Designing a minibinder for a Vibrio glutathione binding-like protein

The starting design is a 68-residue helical minibinder that rests its second and third helices, and the loop between them, against a glutathione binding-like protein from Vibrio. All structures and binding changes described here are computational predictions, not observations.

The target sequence, possibly one domain of the protein, is: ASELVRTALEQAKVEMWHRVVEFQGLYAGFQAFRNISGIYKDRENCIVEWGYESRNRVGAFLPILDERLSESEYLATDAFTIVDITAYIFIEFAENALELTVLKDYSNIARWFKSVEQRPSFHRGA

The starting binder sequence is: MSELEEFADEMTSIAKKKGKDAEKIARKLFNLMEDAPEYFSEEEAFRVFETALTMLEMYMKLKERENS

Predicted complex (target, then binder):
């Protein structure tokens, strides 16, 4: 009985953190980039002010993520999950596309990010 | 067959059409997914792959603008 509850709680943590990263990280980051850069202005109305607000929201999310990673080896649980994959994509995008110095400013994110890149699976078939 | 096989076929087709860089990223993501416990659905796997391709498209569009 307690094993089933523990497993359900782990699955809930994974689903919750995955949505958190998707909405507060990736969605906000993509909104920031496309509205500031204007790469899609040929097919959408780019709103620079919303782009900057979205980037501010990304910036506000980063310390929350850093604090979470100070408490846990991986983002959603103490084990590597699909949420770490989504978060890796988000951090790579924030660092390289949004001109945020994430890996310099947030040591727990930096430690975790490097640990994902050091996984043998990351390099398999390279 | 199944939606899983359609997912796999679609991901392969998309990656190959976008070139060697996209194929490398897709392979890395697939390899990483093999490490993750089965706490995710096929839909979530698709969203992760789609997210990575969206990021690549944004980079490619920016590069195209710099060359014009």
């Amino acid at each position: 009985a307690s094993e089933l509850v523990r497993t359900a709680l782990e699955q809930a943590k994974v689903e919750m953190w995955h949505r958190v990263v998707e909405f507060q990280g990736l969605y906000a980051g993509f909104q920031a980039f496309r509205n500031i850069s204007g790469i899609y202005k040929d097919r959408e109305n780019c709103i620079v002010e919303w782009g900057y607000e979205s980037r501010n929201r990304v910036g506000a999310f980063l310390p929350i993520l850093d604090e979470r990673l100070s408490e846990s080896e991986y983002l959603a649980t103490d084990a590597f999950t699909i949420v770490d994959i989504t978060a890796y994509i988000f951090i790579e995008f924030a660092e390289n596309a949004l001109e945020l110095t994430v890996l310099k400013d947030y040591s727990n994110i930096a430690r975790w990010f490097k640990s994902v890149e050091q996984r043998p699976s990351f390099h398999r078939g390279a | 067959m199944s939606e899983l096989e359609e997912f796999a076929d679609e991901m392969t087709s998309i990656a190959k059409k976008k070139g060697k860089d996209a194929e490398k990223i897709a392979r890395k993501l697939f390899n990483l997914m093999e490490d993750a416990p089965e706490y995710f659905s096929e839909e979530e796997a698709f969203r992760v792959f789609e997210t990575a391709l969206t990021m690549l498209e944004m980079y490619m569009k920016l590069k195209e603008r710099e060359n014009s």

The binder's second helix lays L32 against target F80, I85 and F122, with D35 forming a salt bridge to target R119. Its third helix runs past target L26, F30, F33 and F93 toward a loop bearing I39 and Y40. Each design is built on and compared with the baseline, the best design so far. Substitutions always refer to the binder.

The first design combines Y39L and K61R. Binder Y39 hydrogen-bonds to target E10 and packs against V14 and T81, while K61 lies on target I39 and Y40. The design underperforms in silico. Leucine only grazes the target and cannot make the hydrogen bond. Arginine gains a salt bridge to target D42 but approaches the positive R43, which may offset the benefit.

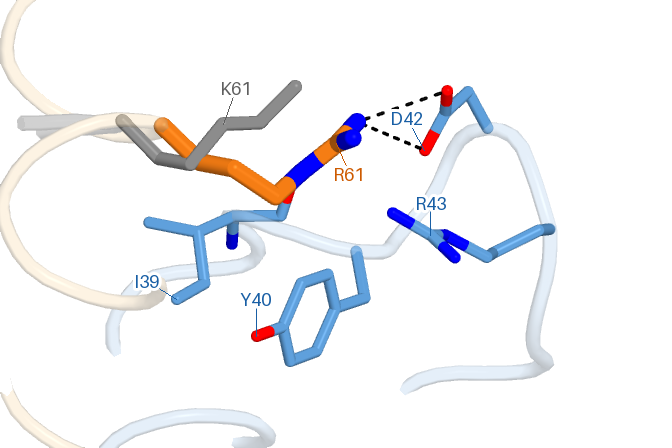
K61R near target I39, Y40, D42 and R43, with the old side chain gray, the new one orange and target residues blue. Each close-up shows one of several predicted models, with close polar atoms joined by dashes; the description keeps to bonds found in a majority of the models.

Next come M33F, at a methionine touching target I85, and E44Y, at a glutamate that meets target H18 and pairs with R19. The result is a predicted loss. Both new rings reach target I82, but binder F40 loses its contact there and the salt bridge disappears, plausibly a poor exchange.

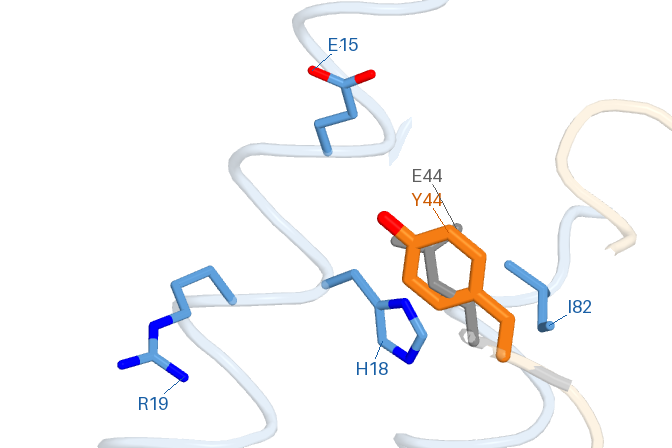
E44Y with target E15, H18, R19 and I82.

N31S and M58A both shorten side chains. N31 hydrogen-bonds to the backbone of target S121 and R124, and M58 contacts target F30, F33, I39, Y40 and F93. This design outperforms the start in silico and becomes the baseline. Serine keeps the S121 bond, and alanine still touches F30 and F33. Smaller residues may let the helices settle differently, as binder A52 now reaches target I89 and M55 reaches L26, but neither substitution can be credited alone.

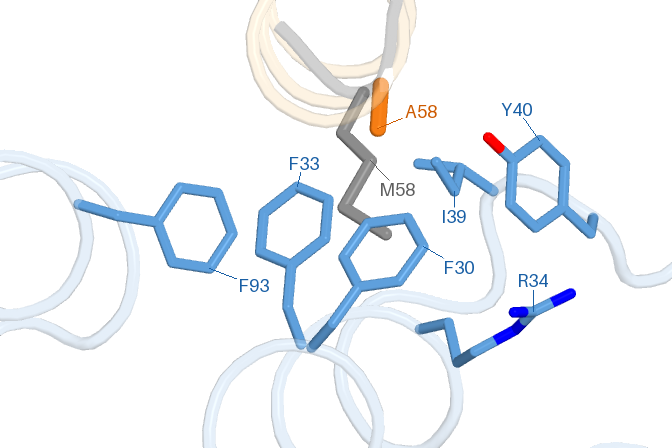
M58A among target F30, F33, R34, I39, Y40 and F93.

S31K and D35Q alter the two residues that hydrogen-bond to target S121; D35 also pairs with target R119. A large predicted loss follows. Lysine gives up the backbone bond, and glutamine, though bonded to R119 and S121, is uncharged. Removing a negative charge and adding a positive one probably suits this arginine-bearing patch badly.

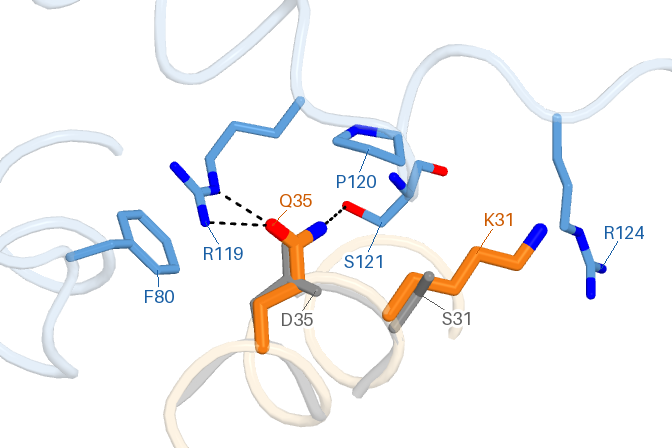
D35Q and S31K beside target F80, R119, P120, S121 and R124.

In the next design, M33Q replaces the methionine on target I85, and K61T replaces a lysine now near target R43. It underperforms by a wide margin in silico. Threonine removes the like-charge encounter and touches target I39, but glutamine scarcely reaches I85, and binder S31 and R65 lose their backbone hydrogen bonds. A polar residue may be a poor partner for I85.

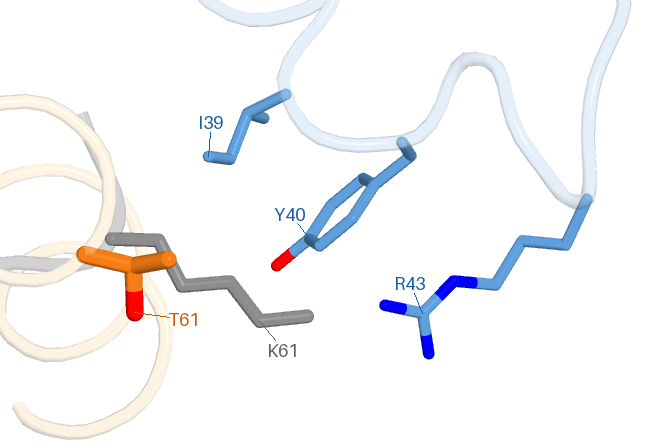
K61T with target I39, Y40 and R43.

L32I changes the leucine on target F80, I85 and F122, while E44A changes the partner of target R19. The model predicts a loss. Isoleucine keeps the same neighbors, whereas alanine forfeits the salt bridge. With E44Y, this suggests that the charge matters, although isoleucine's different branching could also contribute.

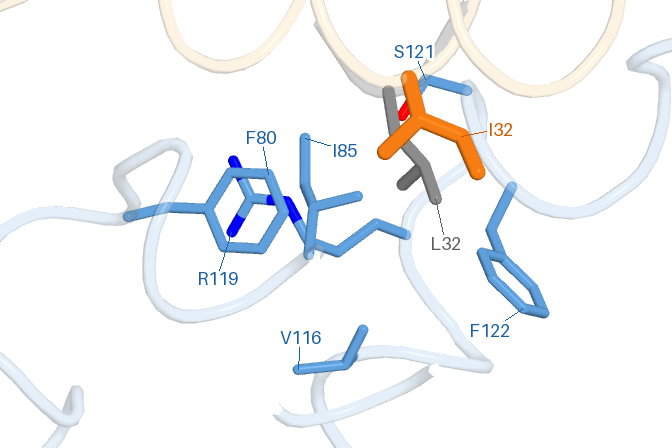
L32I among target F80, I85, V116, R119, S121 and F122.

V48S is paired with L62M. Valine packs against target I82, and leucine against target F33 and I39. The predicted loss is large. Serine hydrogen-bonds to target H18 instead of covering I82, and methionine keeps only F33. The new polar bond apparently does not repay the nonpolar contacts surrendered.

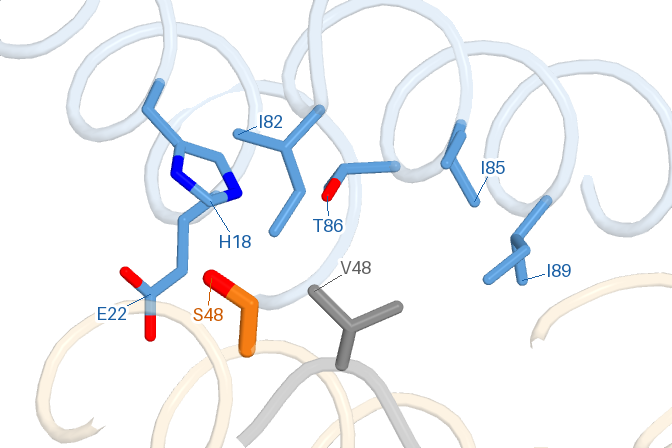
V48S near target H18, E22, I82, I85, T86 and I89.

The following design carries K28E, at a lysine resting on target F122, and Y59F, at a tyrosine against target N96 and A97. It underperforms the baseline in silico. Phenylalanine preserves the tyrosine's contacts, while glutamate leaves F122 for G125, making position 28 the likelier cause.

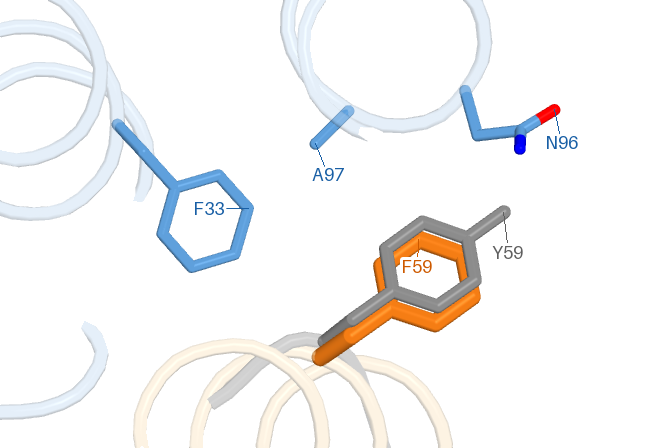
Y59F beside target F33, N96 and A97.

E34K reverses a charge that only brushes target R124, and A52V enlarges a residue touching target I89. Predicted binding is essentially unchanged, and the baseline stays. Lysine finds no lasting partner. Valine still meets I89, but binder L29 no longer does, so the added bulk may merely redistribute packing.

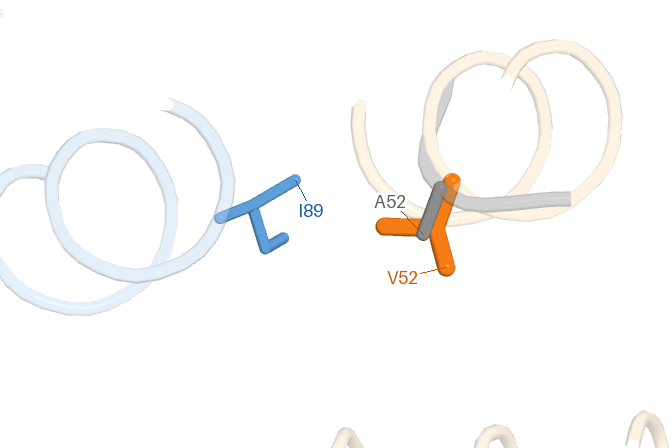
A52V against target I89.

K28S and L29K change neighbors that lie on target F122 and I89, respectively. This brings a predicted loss. The new lysine retains I89, reaches target Y88 and pairs with E92, but serine hardly touches F122, and binder S31 loses its backbone bond. Again, leaving F122 may be costly.

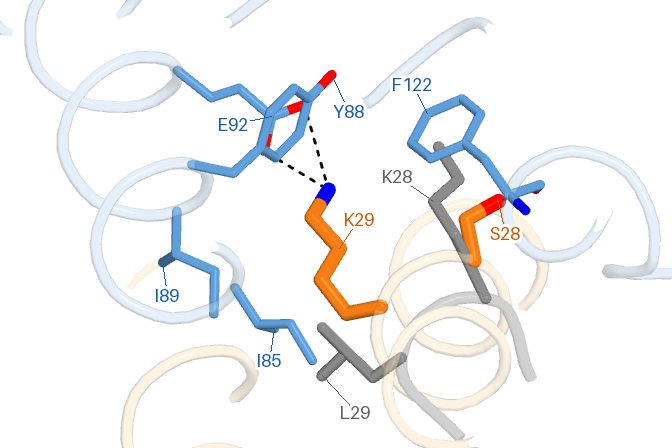
L29K and K28S with target I85, Y88, I89, E92 and F122.

A36N alters a loop alanine against target F80 and T81, and L62F alters the leucine on target F33 and I39. In silico, the pair underperforms. Asparagine trades its packing for a hydrogen bond to the F80 backbone, and phenylalanine trades I39 for target S37. Either loss of nonpolar contact could be responsible.

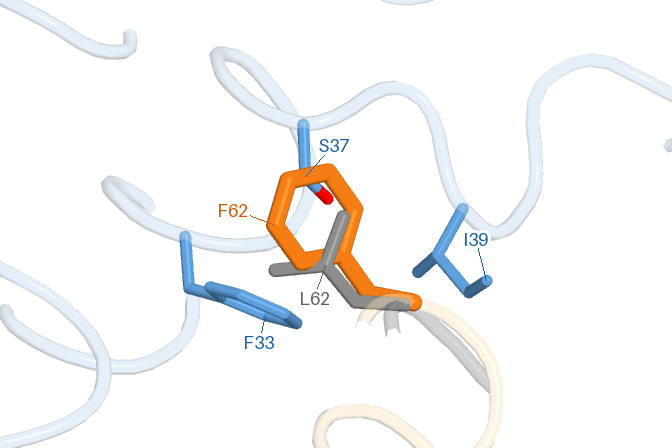
L62F near target F33, S37 and I39.

T51D, at a threonine touching target L26, is now combined with Y59F, at the tyrosine on target N96 and A97. The design shows a predicted gain, and both substitutions enter the baseline. Aspartate keeps L26 and adds packing and a hydrogen bond with target Y27, despite the nearby negative E22. Phenylalanine again leaves its contacts unchanged, so the Y27 bond is the likelier explanation, though T51D is never tested alone.

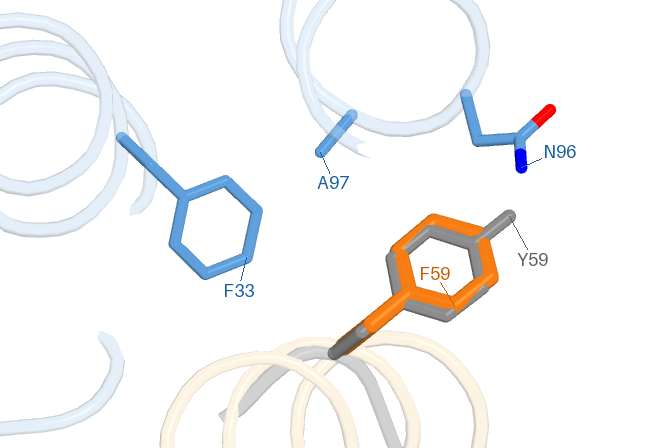
Y59F with target F33, N96 and A97.

L32Y replaces the leucine among target F80, I85, S121 and F122, and L62E replaces the one on target F33 and I39. The outcome is a predicted loss. Tyrosine hydrogen-bonds to the backbone of target V116 but may be too bulky for the site. Glutamate loses I39 and puts a charge against the nonpolar F33.

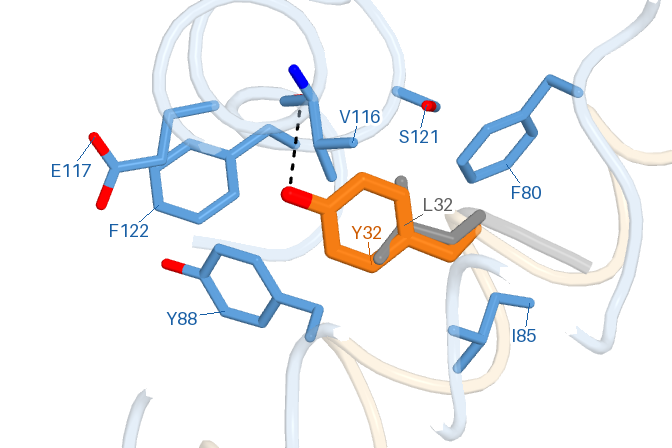
L32Y among target F80, I85, Y88, V116, E117, S121 and F122.

D35S and R65S come next. D35 contacts target F80, R119 and S121, and R65 hydrogen-bonds to the backbone of target S37. The design underperforms in silico. S35 retains only the S121 bond, and S65 has no persistent contact. As with D35Q, the missing salt bridge is a plausible cause, here alongside the lost S37 bond.

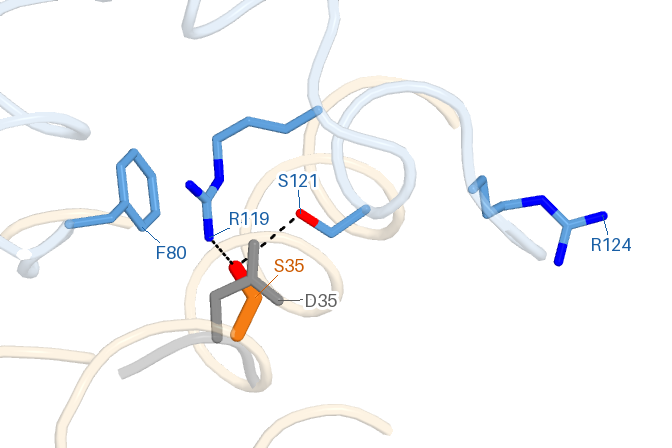
D35S beside target F80, R119, S121 and R124.

T54V changes a threonine on target F30, and M55L a methionine on target L26, F30 and F93. The design performs on a par with the baseline in silico and is not adopted. Both replacements keep the same partners, suggesting that this aromatic surface accepts similarly sized nonpolar groups.

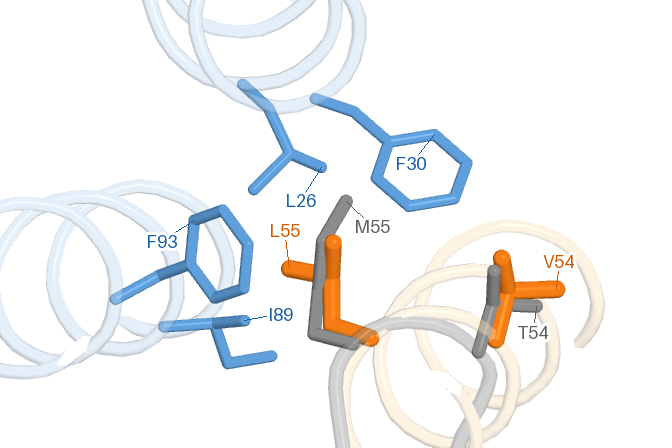
M55L and T54V against target L26, F30, I89 and F93.

L32Y returns at the site lined by target F80, I85 and F122, this time with F40Y, whose phenylalanine touches target I82. The model predicts a large loss. Y32 again bonds to the target V116 backbone, and binder Y40 keeps I82. The contacts do not explain the size of the loss, though crowding or a poorly accommodated hydroxyl might.

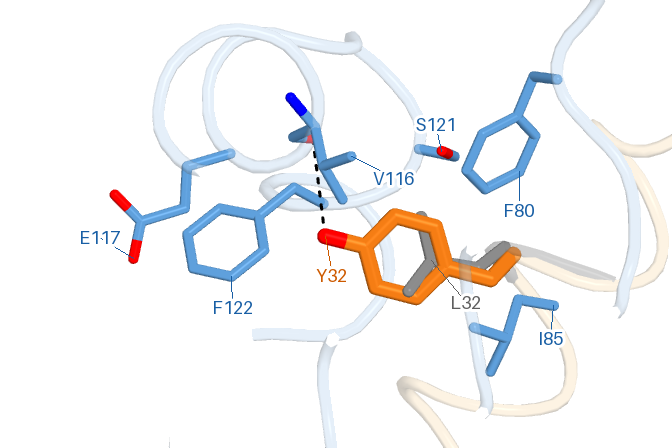
L32Y with target F80, I85, V116, E117, S121 and F122.

T12I changes a first-helix residue with no regular target contact, and K28I changes the lysine on target F122. The design outperforms the baseline in silico and replaces it. I28 holds F122 and extends to target G125 and A126, probably covering this nonpolar patch better than lysine, glutamate or serine. I12 remains out of contact, although an indirect effect is possible.

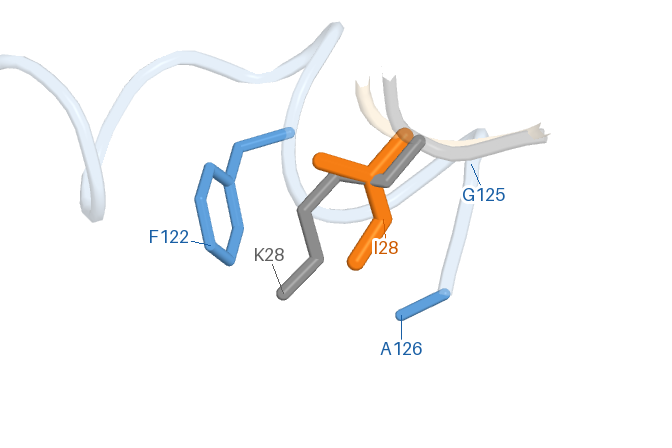
K28I against target F122, G125 and A126.

M55L, at the methionine on target L26, F30 and F93, is combined with L62W, at the leucine on target F33 and I39. There is no appreciable predicted change, so neither is kept. L55 preserves its contacts, and tryptophan adds target S37 while retaining both old partners. Keeping I39 may be why it fares better than the other replacements at position 62.

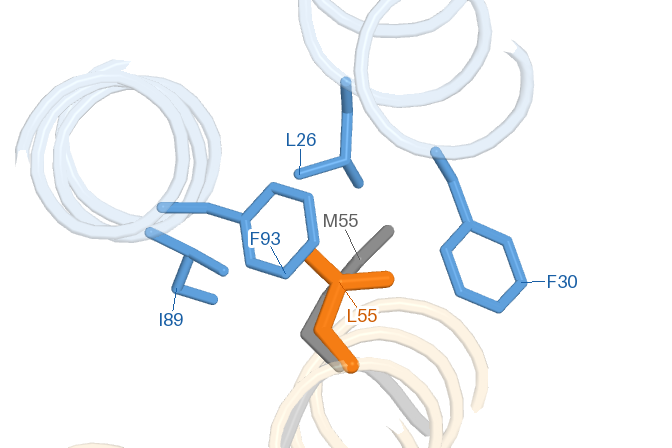
M55L with target L26, F30, I89 and F93.

The best design therefore carries T12I, K28I, N31S, T51D, M58A and Y59F. It far outperforms the start in silico, and its interface is predicted with confidence.

Its sequence is: MSELEEFADEMISIAKKKGKDAEKIARILFSLMEDAPEYFSEEEAFRVFEDALTMLEAFMKLKERENS

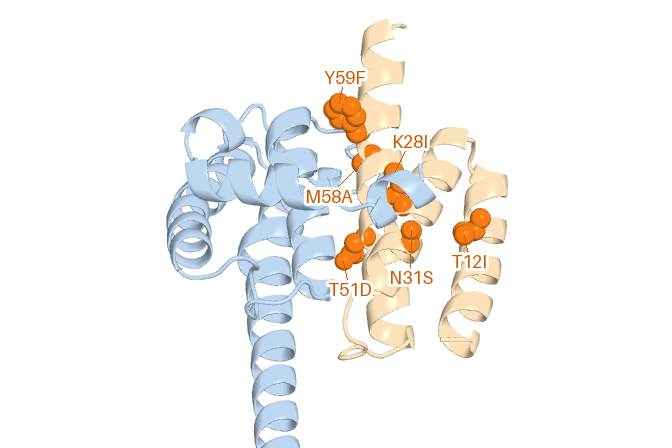
The final complex, with the target pale blue, the binder pale orange and side chains that differ from the start as orange spheres.

Although the substitutions were made in pairs, the predictions suggest what this target wants. They favor nonpolar packing at binder positions 28, 32, 33 and 48: isoleucine on target F122, leucine among F80, I85 and F122, methionine on I85 and valine on I82. Along the third helix, they favor methionine or leucine at 55 and a small residue at 58 against target F30, phenylalanine at 59 against N96 and A97, and a side chain at 62 that spans F33 and I39.

Around this packing, the predictions favor acidic binder residues at 35 and 44 for target R119 and R19, with hydrogen bonds from binder S31, Y39, D51 and R65 to target S121, E10, Y27 and S37, respectively. They disfavor tyrosine at 32, lysine at 31, removing either of those salt bridges, and giving up nonpolar contact merely to gain a polar one.